# Nanobody substitutions against an aphid SUMO

The site on this target, the small ubiquitin-related modifier (SUMO) of Aphidinae aphids, posed a mixed chemical problem. Flexible, positively charged side chains lay beside exposed rings and a nonpolar patch between a strand and a helix. A binder had to accommodate all of these while paying the cost of stripping water from charged groups.

Target sequence: MAVVKSDAHEKINLKVLSQNNAVVQFKIKKHAYLKKLMNAYCERSGLAMGTVRFRYNGQVISEADTPSSLDMEEGDTIEVYQQQTGGQNIFLDYY

Starting nanobody (VHH): QVKLEESGGGLVQAGGSLRLSCAASGSTSSIEDIGWFRQAPGKEREFVADIFFRDNRTYYADSVKGRFTIYRDNYKNTVYLQMNSLKPEDTAVYYCNADLEDIDIDYWGQGTQVTVSS

A model of the two together, with the target as the first chain:
């Protein structure tokens, strides 16, 4: 019988992929709120939180989601997109 | 900065109980969770228990479920680990770890020795 460590203590590596194909990697506990990852990404990238959306497997990530609640695994990718405002960012959909 | 101080370790016979304390001081308002880890000589450090401060979610390693209870004092920045039904394999140095809202920052205590004799 294999000894399975609890998921609560394991940190996993997640990638945040921008529309420009830049990648930032984070290590986060499986049960921590993804809000801290999204905040760190915005701070490092000079973005305001309200100007972007984060998605995982096509779903927008909420601040109350955790890697565990979304069944994220080691090395999974979160995508970040510029939020459309008033006709801006017309070229974001080109890619 | 956050400083963590463990206490409550010691020598106890198998079947006995101990309560560990992890007292946090400094800039404690940014702490997201405090957890307990342990390391026996020649082994990797392993997870024991964790408590998240915002909603009091608790998590335990399978090897300690039903025997150990993690909880915090609302008036002190102190997290406790109640260890019941102790076994010789629980012998280790126990460390507390505070993970902060800032994803890049965590703090460790210096450790407290727990020795369970048969």

Residues are numbered sequentially along each chain, not by an antibody numbering scheme. All structures and binding effects here are computed estimates that only experiments could confirm. Each candidate was made from the running best and compared with it, and every substitution was in the nanobody.

## The CDR2 flank and the end of CDR3

The first candidate put isoleucine in place of Thr58 in CDR2 and glutamate in place of Asp106 in CDR3. Thr58 had no steady target contact, and Asp106 only grazed target Lys11. The predicted effect was positive, and both were carried forward. Glu106 formed a salt bridge with Lys11, while Ile58 stayed out of contact. The binder's Phe47 shifted from target His9 to Glu10, which also lay near the like-charged binder Asp50. The bridge may have helped, but neither substitution was tested alone here.

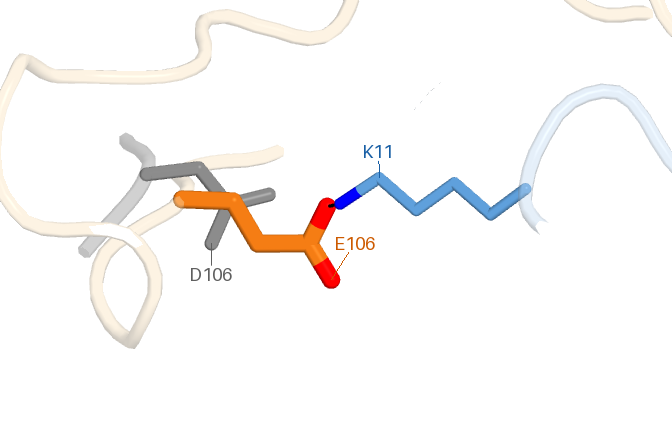
Glutamate in place of Asp106 near target Lys11, with the old side chain gray, the new one orange and target residues blue. Throughout, dashed lines are the polar contacts of just the one model drawn; only those that persist from model to model count as bonds in the text.

Glutamine then went in place of Tyr59, a CDR2 residue that packed against target His31. This was expected to hurt. Gln59 still lay against His31 and added a hydrogen bond to it, so the broad aromatic ring was probably worth more than the new polar contact.

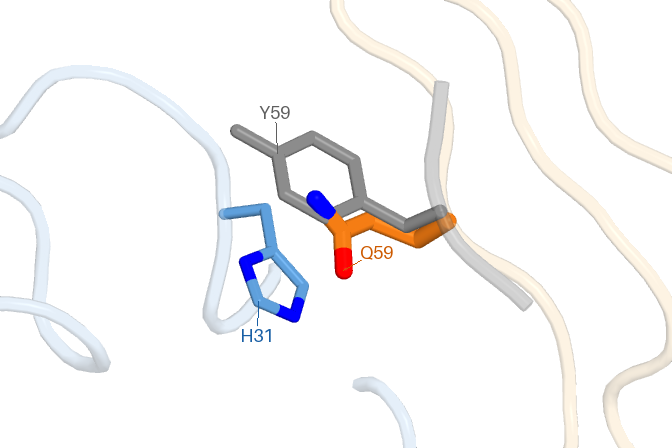
Glutamine in place of Tyr59, beside target His31.

Nearby, Arg57 hydrogen-bonded to the backbone of target His31 and both bonded to and packed on target Tyr33. With threonine in its place, the nanobody was less likely to bind, by the model. Thr57 made no lasting contact, and binder Asp55 lost its hydrogen bond to Tyr33, although binder Arg54 now leaned on that ring. Threonine was probably too short to do arginine's work.

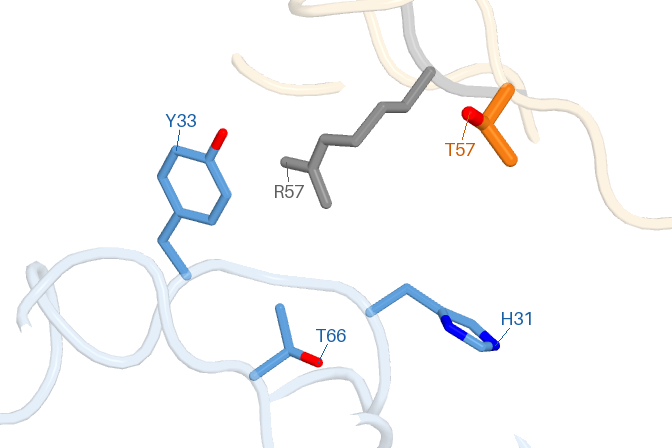
Threonine in place of Arg57, with target His31, Tyr33 and Thr66.

## The nonpolar patch and the histidine loop

One candidate combined isoleucine in place of Asp55 with valine in place of Ile103. Asp55 hydrogen-bonded to target Tyr33, while Ile103, in CDR3, nestled among target Phe26, Ile28, Lys36, Leu37 and Ala40. The pair was predicted to be very harmful, and the model could not dock the nanobody with confidence. The lost hydrogen bond, a less completely filled patch or both could have been responsible.

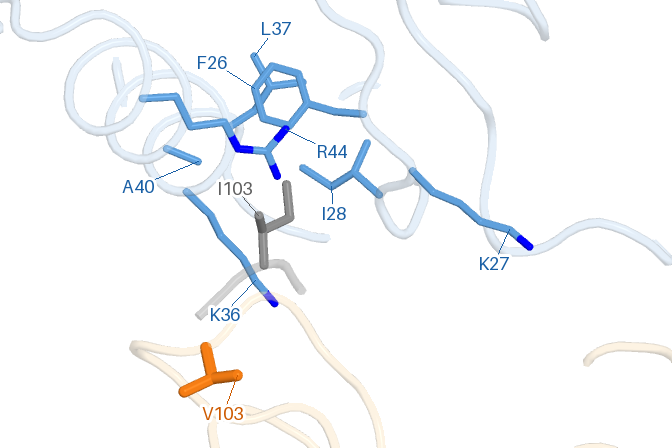
Valine in place of Ile103, overlaid on the earlier pose among target Phe26, Ile28, Lys36, Leu37, Ala40 and their neighbors.

Aspartate in place of Ile103 changed the same nonpolar contact on its own. The predicted effect was strongly negative, and no reliable binding arrangement emerged. Burying a carboxylate against hydrocarbon is costly, and the positive charges around the patch apparently could not compensate.

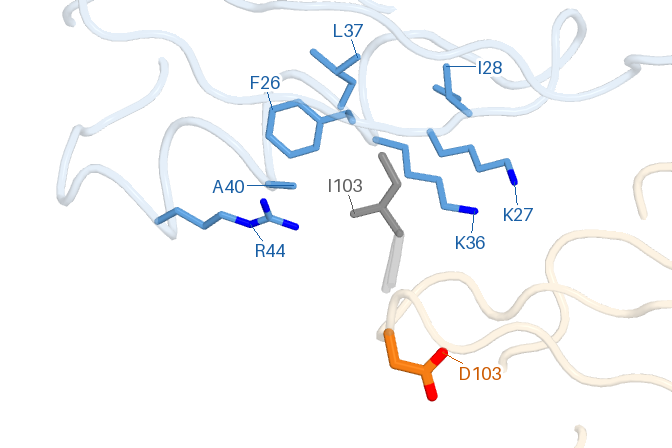
Aspartate in place of Ile103, overlaid on the earlier pose near target Phe26, Ile28, Leu37 and Ala40.

Another candidate carried arginine in place of Tyr59, the ring resting on target His31. By the model it was far less likely to bind, and its position on the target was uncertain. Like glutamine, arginine gave up the ring, and it may also have been repelled by the target's nearby lysines.

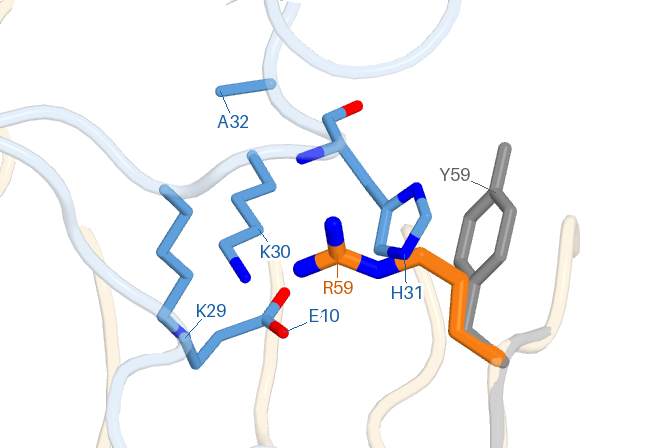
Arginine in place of Tyr59, overlaid on the earlier pose with target Glu10, Lys29, Lys30, His31 and Ala32.

## Around target Lys29 and Lys36

In CDR1, Asp33 packed against target Lys29 and formed a salt bridge with it. Tyrosine in its place was expected to hurt badly. No dependable complex was found, plausibly because a bulky neutral ring both removed the charge pairing and crowded the lysine.

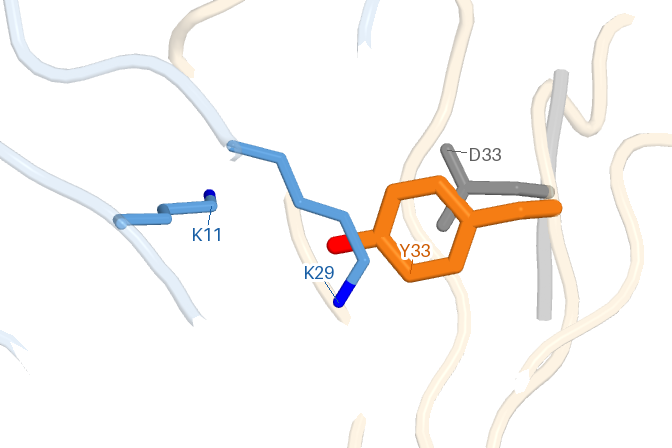
Tyrosine in place of Asp33, with target Lys11 and Lys29.

Glycine in place of Asp33 removed the same partner of target Lys29 without adding bulk. It was predicted to be harmful, though less so than tyrosine. Gly33 had no steady hold on the target, and binder Arg54 settled against target Tyr33. The comparison suggested that losing the aspartate was costly in itself and that bulk added to the cost.

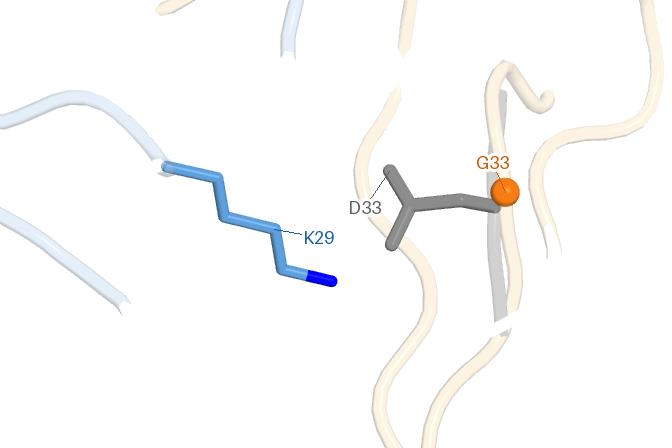
Glycine in place of Asp33, near target Lys29.

Leu100 in CDR3 met the target through a backbone hydrogen bond to Lys36. Aspartate in its place was predicted to be helpful and joined the running best. The backbone bond remained and no new contact appeared, so direct contacts did not explain the gain. Longer-range attraction to the positive surface was one possibility.

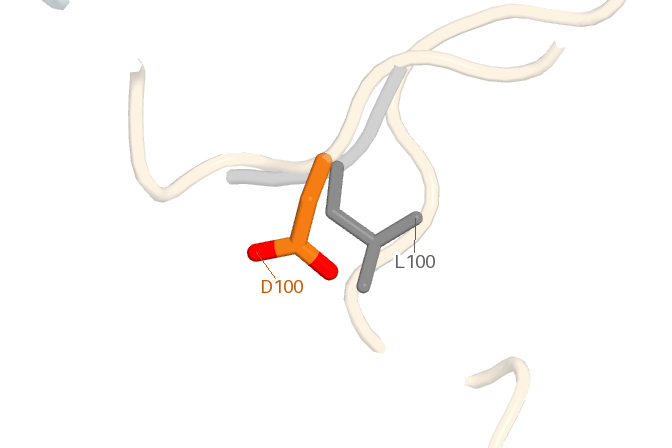
Aspartate in place of Leu100, with no target residue close enough to be drawn.

The next candidate had tryptophan in place of Phe52 and glycine in place of Asp99. Phe52 in CDR2 covered target His31 and Ala32, while Asp99 in CDR3 formed salt bridges with target Lys11 and Lys29. Together they were predicted to be harmless but no improvement, and were not kept. Trp52 extended its packing to Lys29, Gly99 scarcely reached that lysine, and binder Asp50 lost its own bridge to it. Extra packing may have offset the lost charge pairs.

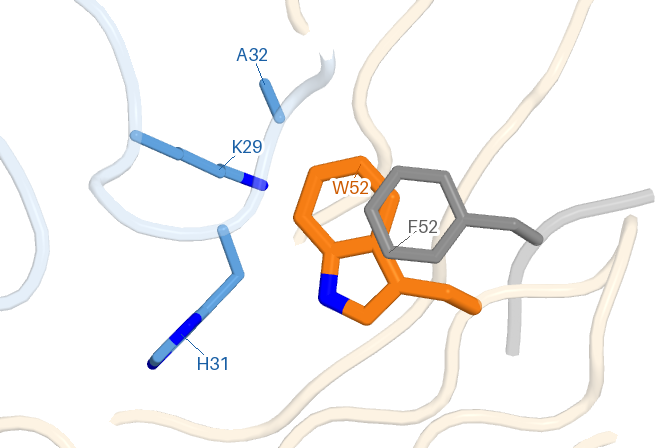
Tryptophan in place of Phe52, with target Lys29, His31 and Ala32.

## The acidic residues of CDR3 and the CDR2 face

Aspartate was restored in place of Glu106, which had been bridging to target Lys11. The predicted effect was neutral, so Glu106 stayed. Asp106 now made the same salt bridge, suggesting that either acid served in this background and that the first candidate's gain could not simply be credited to glutamate's length.

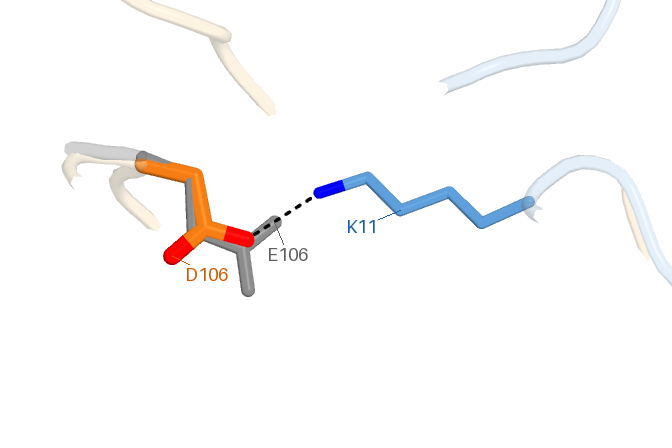
Aspartate in place of Glu106, beside target Lys11.

Glutamate in place of Asp33, the partner of target Lys29, came together with isoleucine in place of Phe52, which lay on target His31 and Ala32. The combination was expected to hurt greatly. Glu33 kept the salt bridge and hydrogen-bonded to His31, but Ile52 packed only on His31 and the nanobody shifted. Binder Arg54 gained contact with target Tyr33, while binder Glu32 lost its packing on Lys36, Asn97 its hydrogen bond to Lys29, and Asp99 its bridge to Lys11. Preserving charge and nonpolar character was seemingly not enough when shapes changed.

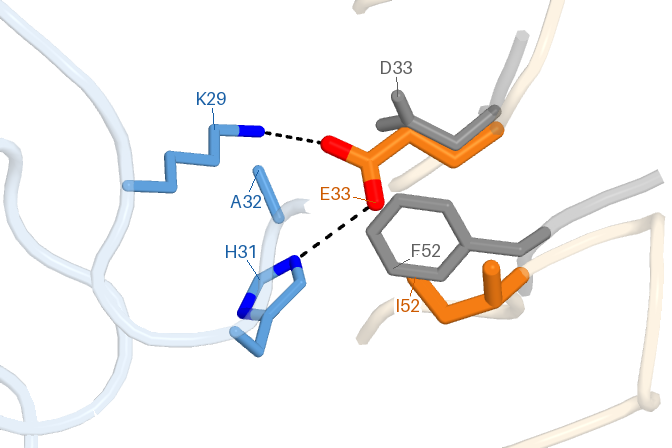
Glutamate in place of Asp33 and isoleucine in place of Phe52, with target Lys29, His31 and Ala32.

A further candidate put tryptophan in place of Asp55, which bonded to target Tyr33, and tyrosine in place of Asp99, which paired with target Lys11 and Lys29. It was much less likely to bind, by the model, and could not be placed reliably. Either large ring might have obstructed the fit, and both removed negative charge.

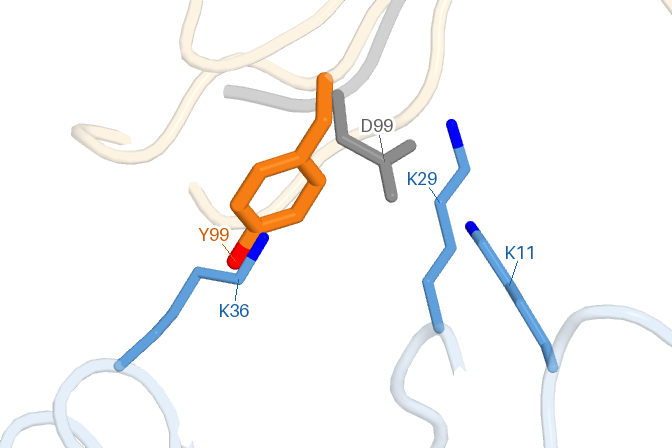
Tyrosine in place of Asp99, overlaid on the earlier pose with target Lys11, Lys29 and Lys36.

Tyrosine in place of Phe52, over target His31 and Ala32, was paired with valine in place of Arg54, a CDR2 residue without steady contact. Predicted binding was about the same, and neither was adopted. Tyr52 kept the packing and added a hydrogen bond to the Ala32 backbone, while Val54 stayed clear of the target. Position 52 thus seemed to accept different aromatic rings, although each came with a second substitution.

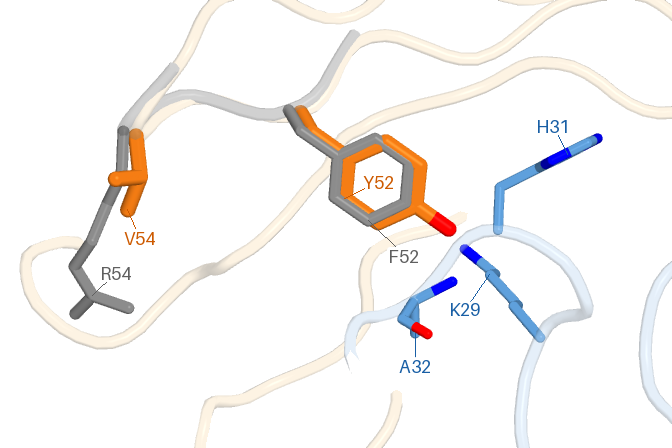
Tyrosine in place of Phe52 and valine in place of Arg54, with target Lys29, His31 and Ala32.

## CDR3 at the helix and its neighboring loops

Glutamate in place of Asp33, at target Lys29, was also tried with tryptophan in place of Ile103, in the nonpolar patch. The predicted effect was severely negative, with no credible docked structure. Tryptophan may have been too large for the patch, but Glu33 had already appeared in another poorly rated pair, so the cause remained open.

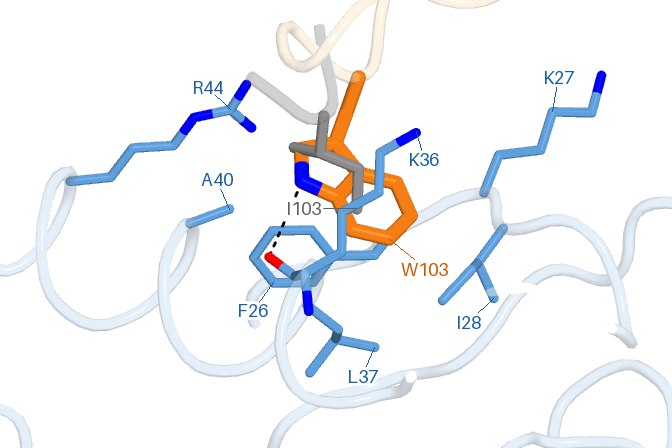
Tryptophan in place of Ile103, with target Phe26, Ile28, Lys36, Leu37, Ala40 and their neighbors.

Asp102 in CDR3 only brushed target Lys36. Asparagine in its place was predicted to be harmless, with no gain to justify keeping it. Asn102 made no steady contact, and this peripheral charge probably contributed little.

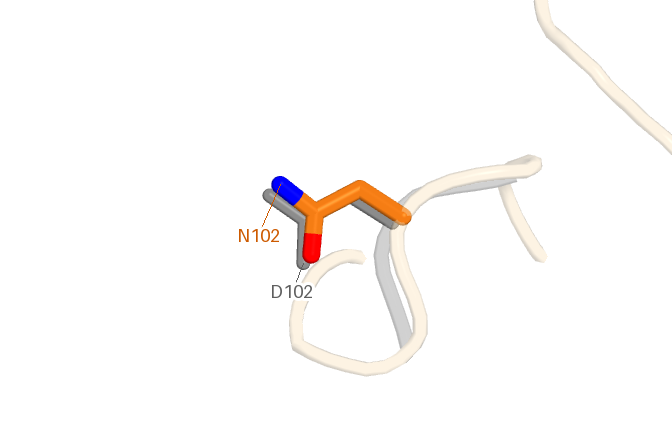
Asparagine in place of Asp102, with no target residue near enough to be drawn.

Methionine in place of Arg57 accompanied tyrosine in place of Asp99. Arg57 had engaged the target's His31 backbone and Tyr33 ring, and Asp99 had paired with target Lys11 and Lys29. This was predicted to be highly harmful, and the complex was left poorly defined. Methionine lacks arginine's hydrogen-bond donors and tyrosine may have crowded the lysines, but the effects could not be separated.

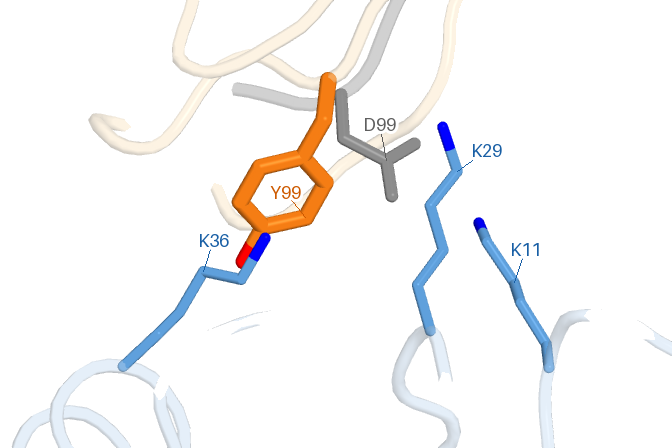
Tyrosine in place of Asp99, laid over the earlier pose beside target Lys11, Lys29 and Lys36.

Leucine went in place of Glu32, a CDR1 residue that packed on and bridged to target Lys36, along with histidine in place of Tyr59, next to target His31. The pair was expected to hurt a great deal. Leu32 hardly met Lys36, although His59 still packed on His31. Binder Asp50 lost its bridge to target Lys29, and Ile103 lost touch with target Ile28. The missing charge and the smaller ring may both have contributed.

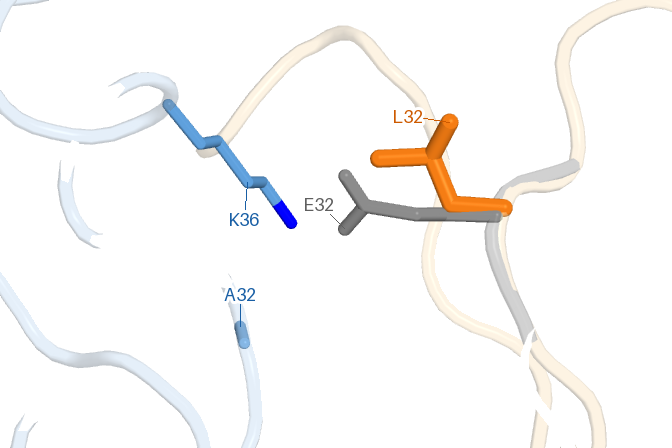
Leucine in place of Glu32, with target Ala32 and Lys36.

Glutamate in place of Arg54 reversed the charge of a CDR2 residue that had no steady target contact. This candidate was more likely to bind, by the model, and became the running best. Glu54 formed a salt bridge with target Lys35, although binder Ile103 no longer packed on target Ile28. Since valine here had brought no net gain alongside Tyr52, the new charge pair probably mattered more than removing arginine.

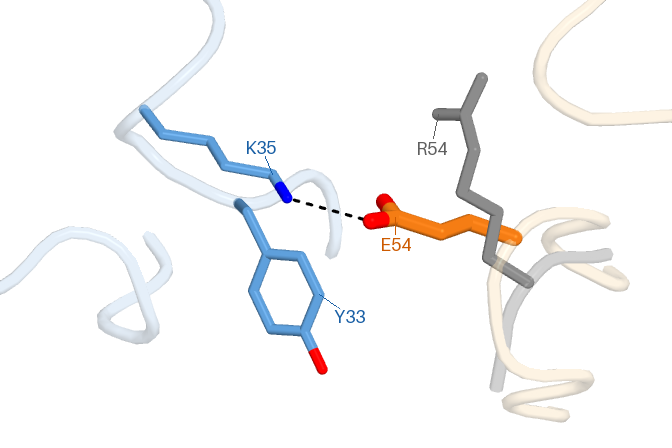
Glutamate in place of Arg54, with target Tyr33 and Lys35.

## The whole interface

The best design overall carried Glu54, Ile58, Asp100 and Glu106. By the model it was far more likely to bind than the starting nanobody, though its interface was predicted with only moderate confidence.

Final sequence: QVKLEESGGGLVQAGGSLRLSCAASGSTSSIEDIGWFRQAPGKEREFVADIFFEDNRIYYADSVKGRFTIYRDNYKNTVYLQMNSLKPEDTAVYYCNADDEDIDIEYWGQGTQVTVSS

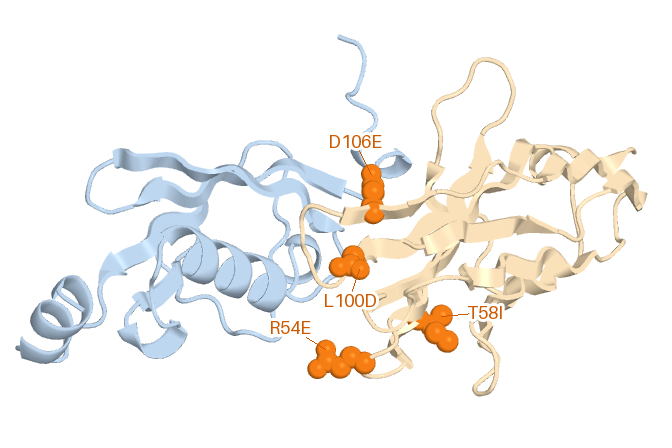
The final complex, with the target pale blue, the binder pale orange and side chains that differ from the start as orange spheres.

The predictions favored acidic binder residues facing the target's positive charges: Asp33 at Lys29, Glu54 at Lys35 and either acid at position 106 near Lys11. Binder Glu32, Asp99 and Asp104 paired with target Lys36, Lys11 and Arg44, respectively, but were not tested individually. Aspartate was also favored at binder position 100, without a salt bridge of its own.

Away from the charges, the model preferred binder Ile103 in the patch around target Phe26, Leu37 and Ala40. At target His31, Ala32 and Tyr33, it favored an aromatic ring at binder position 52, tyrosine at 59 and the long hydrogen-bonding arginine at 57. The predictions argued against charge at position 103, the loss of Asp33, a short side chain at 57 and trading the ring at 59 for glutamine or arginine. Tyrosine at 99 and nonpolar residues at 55 were also suspect, though seen only in combinations.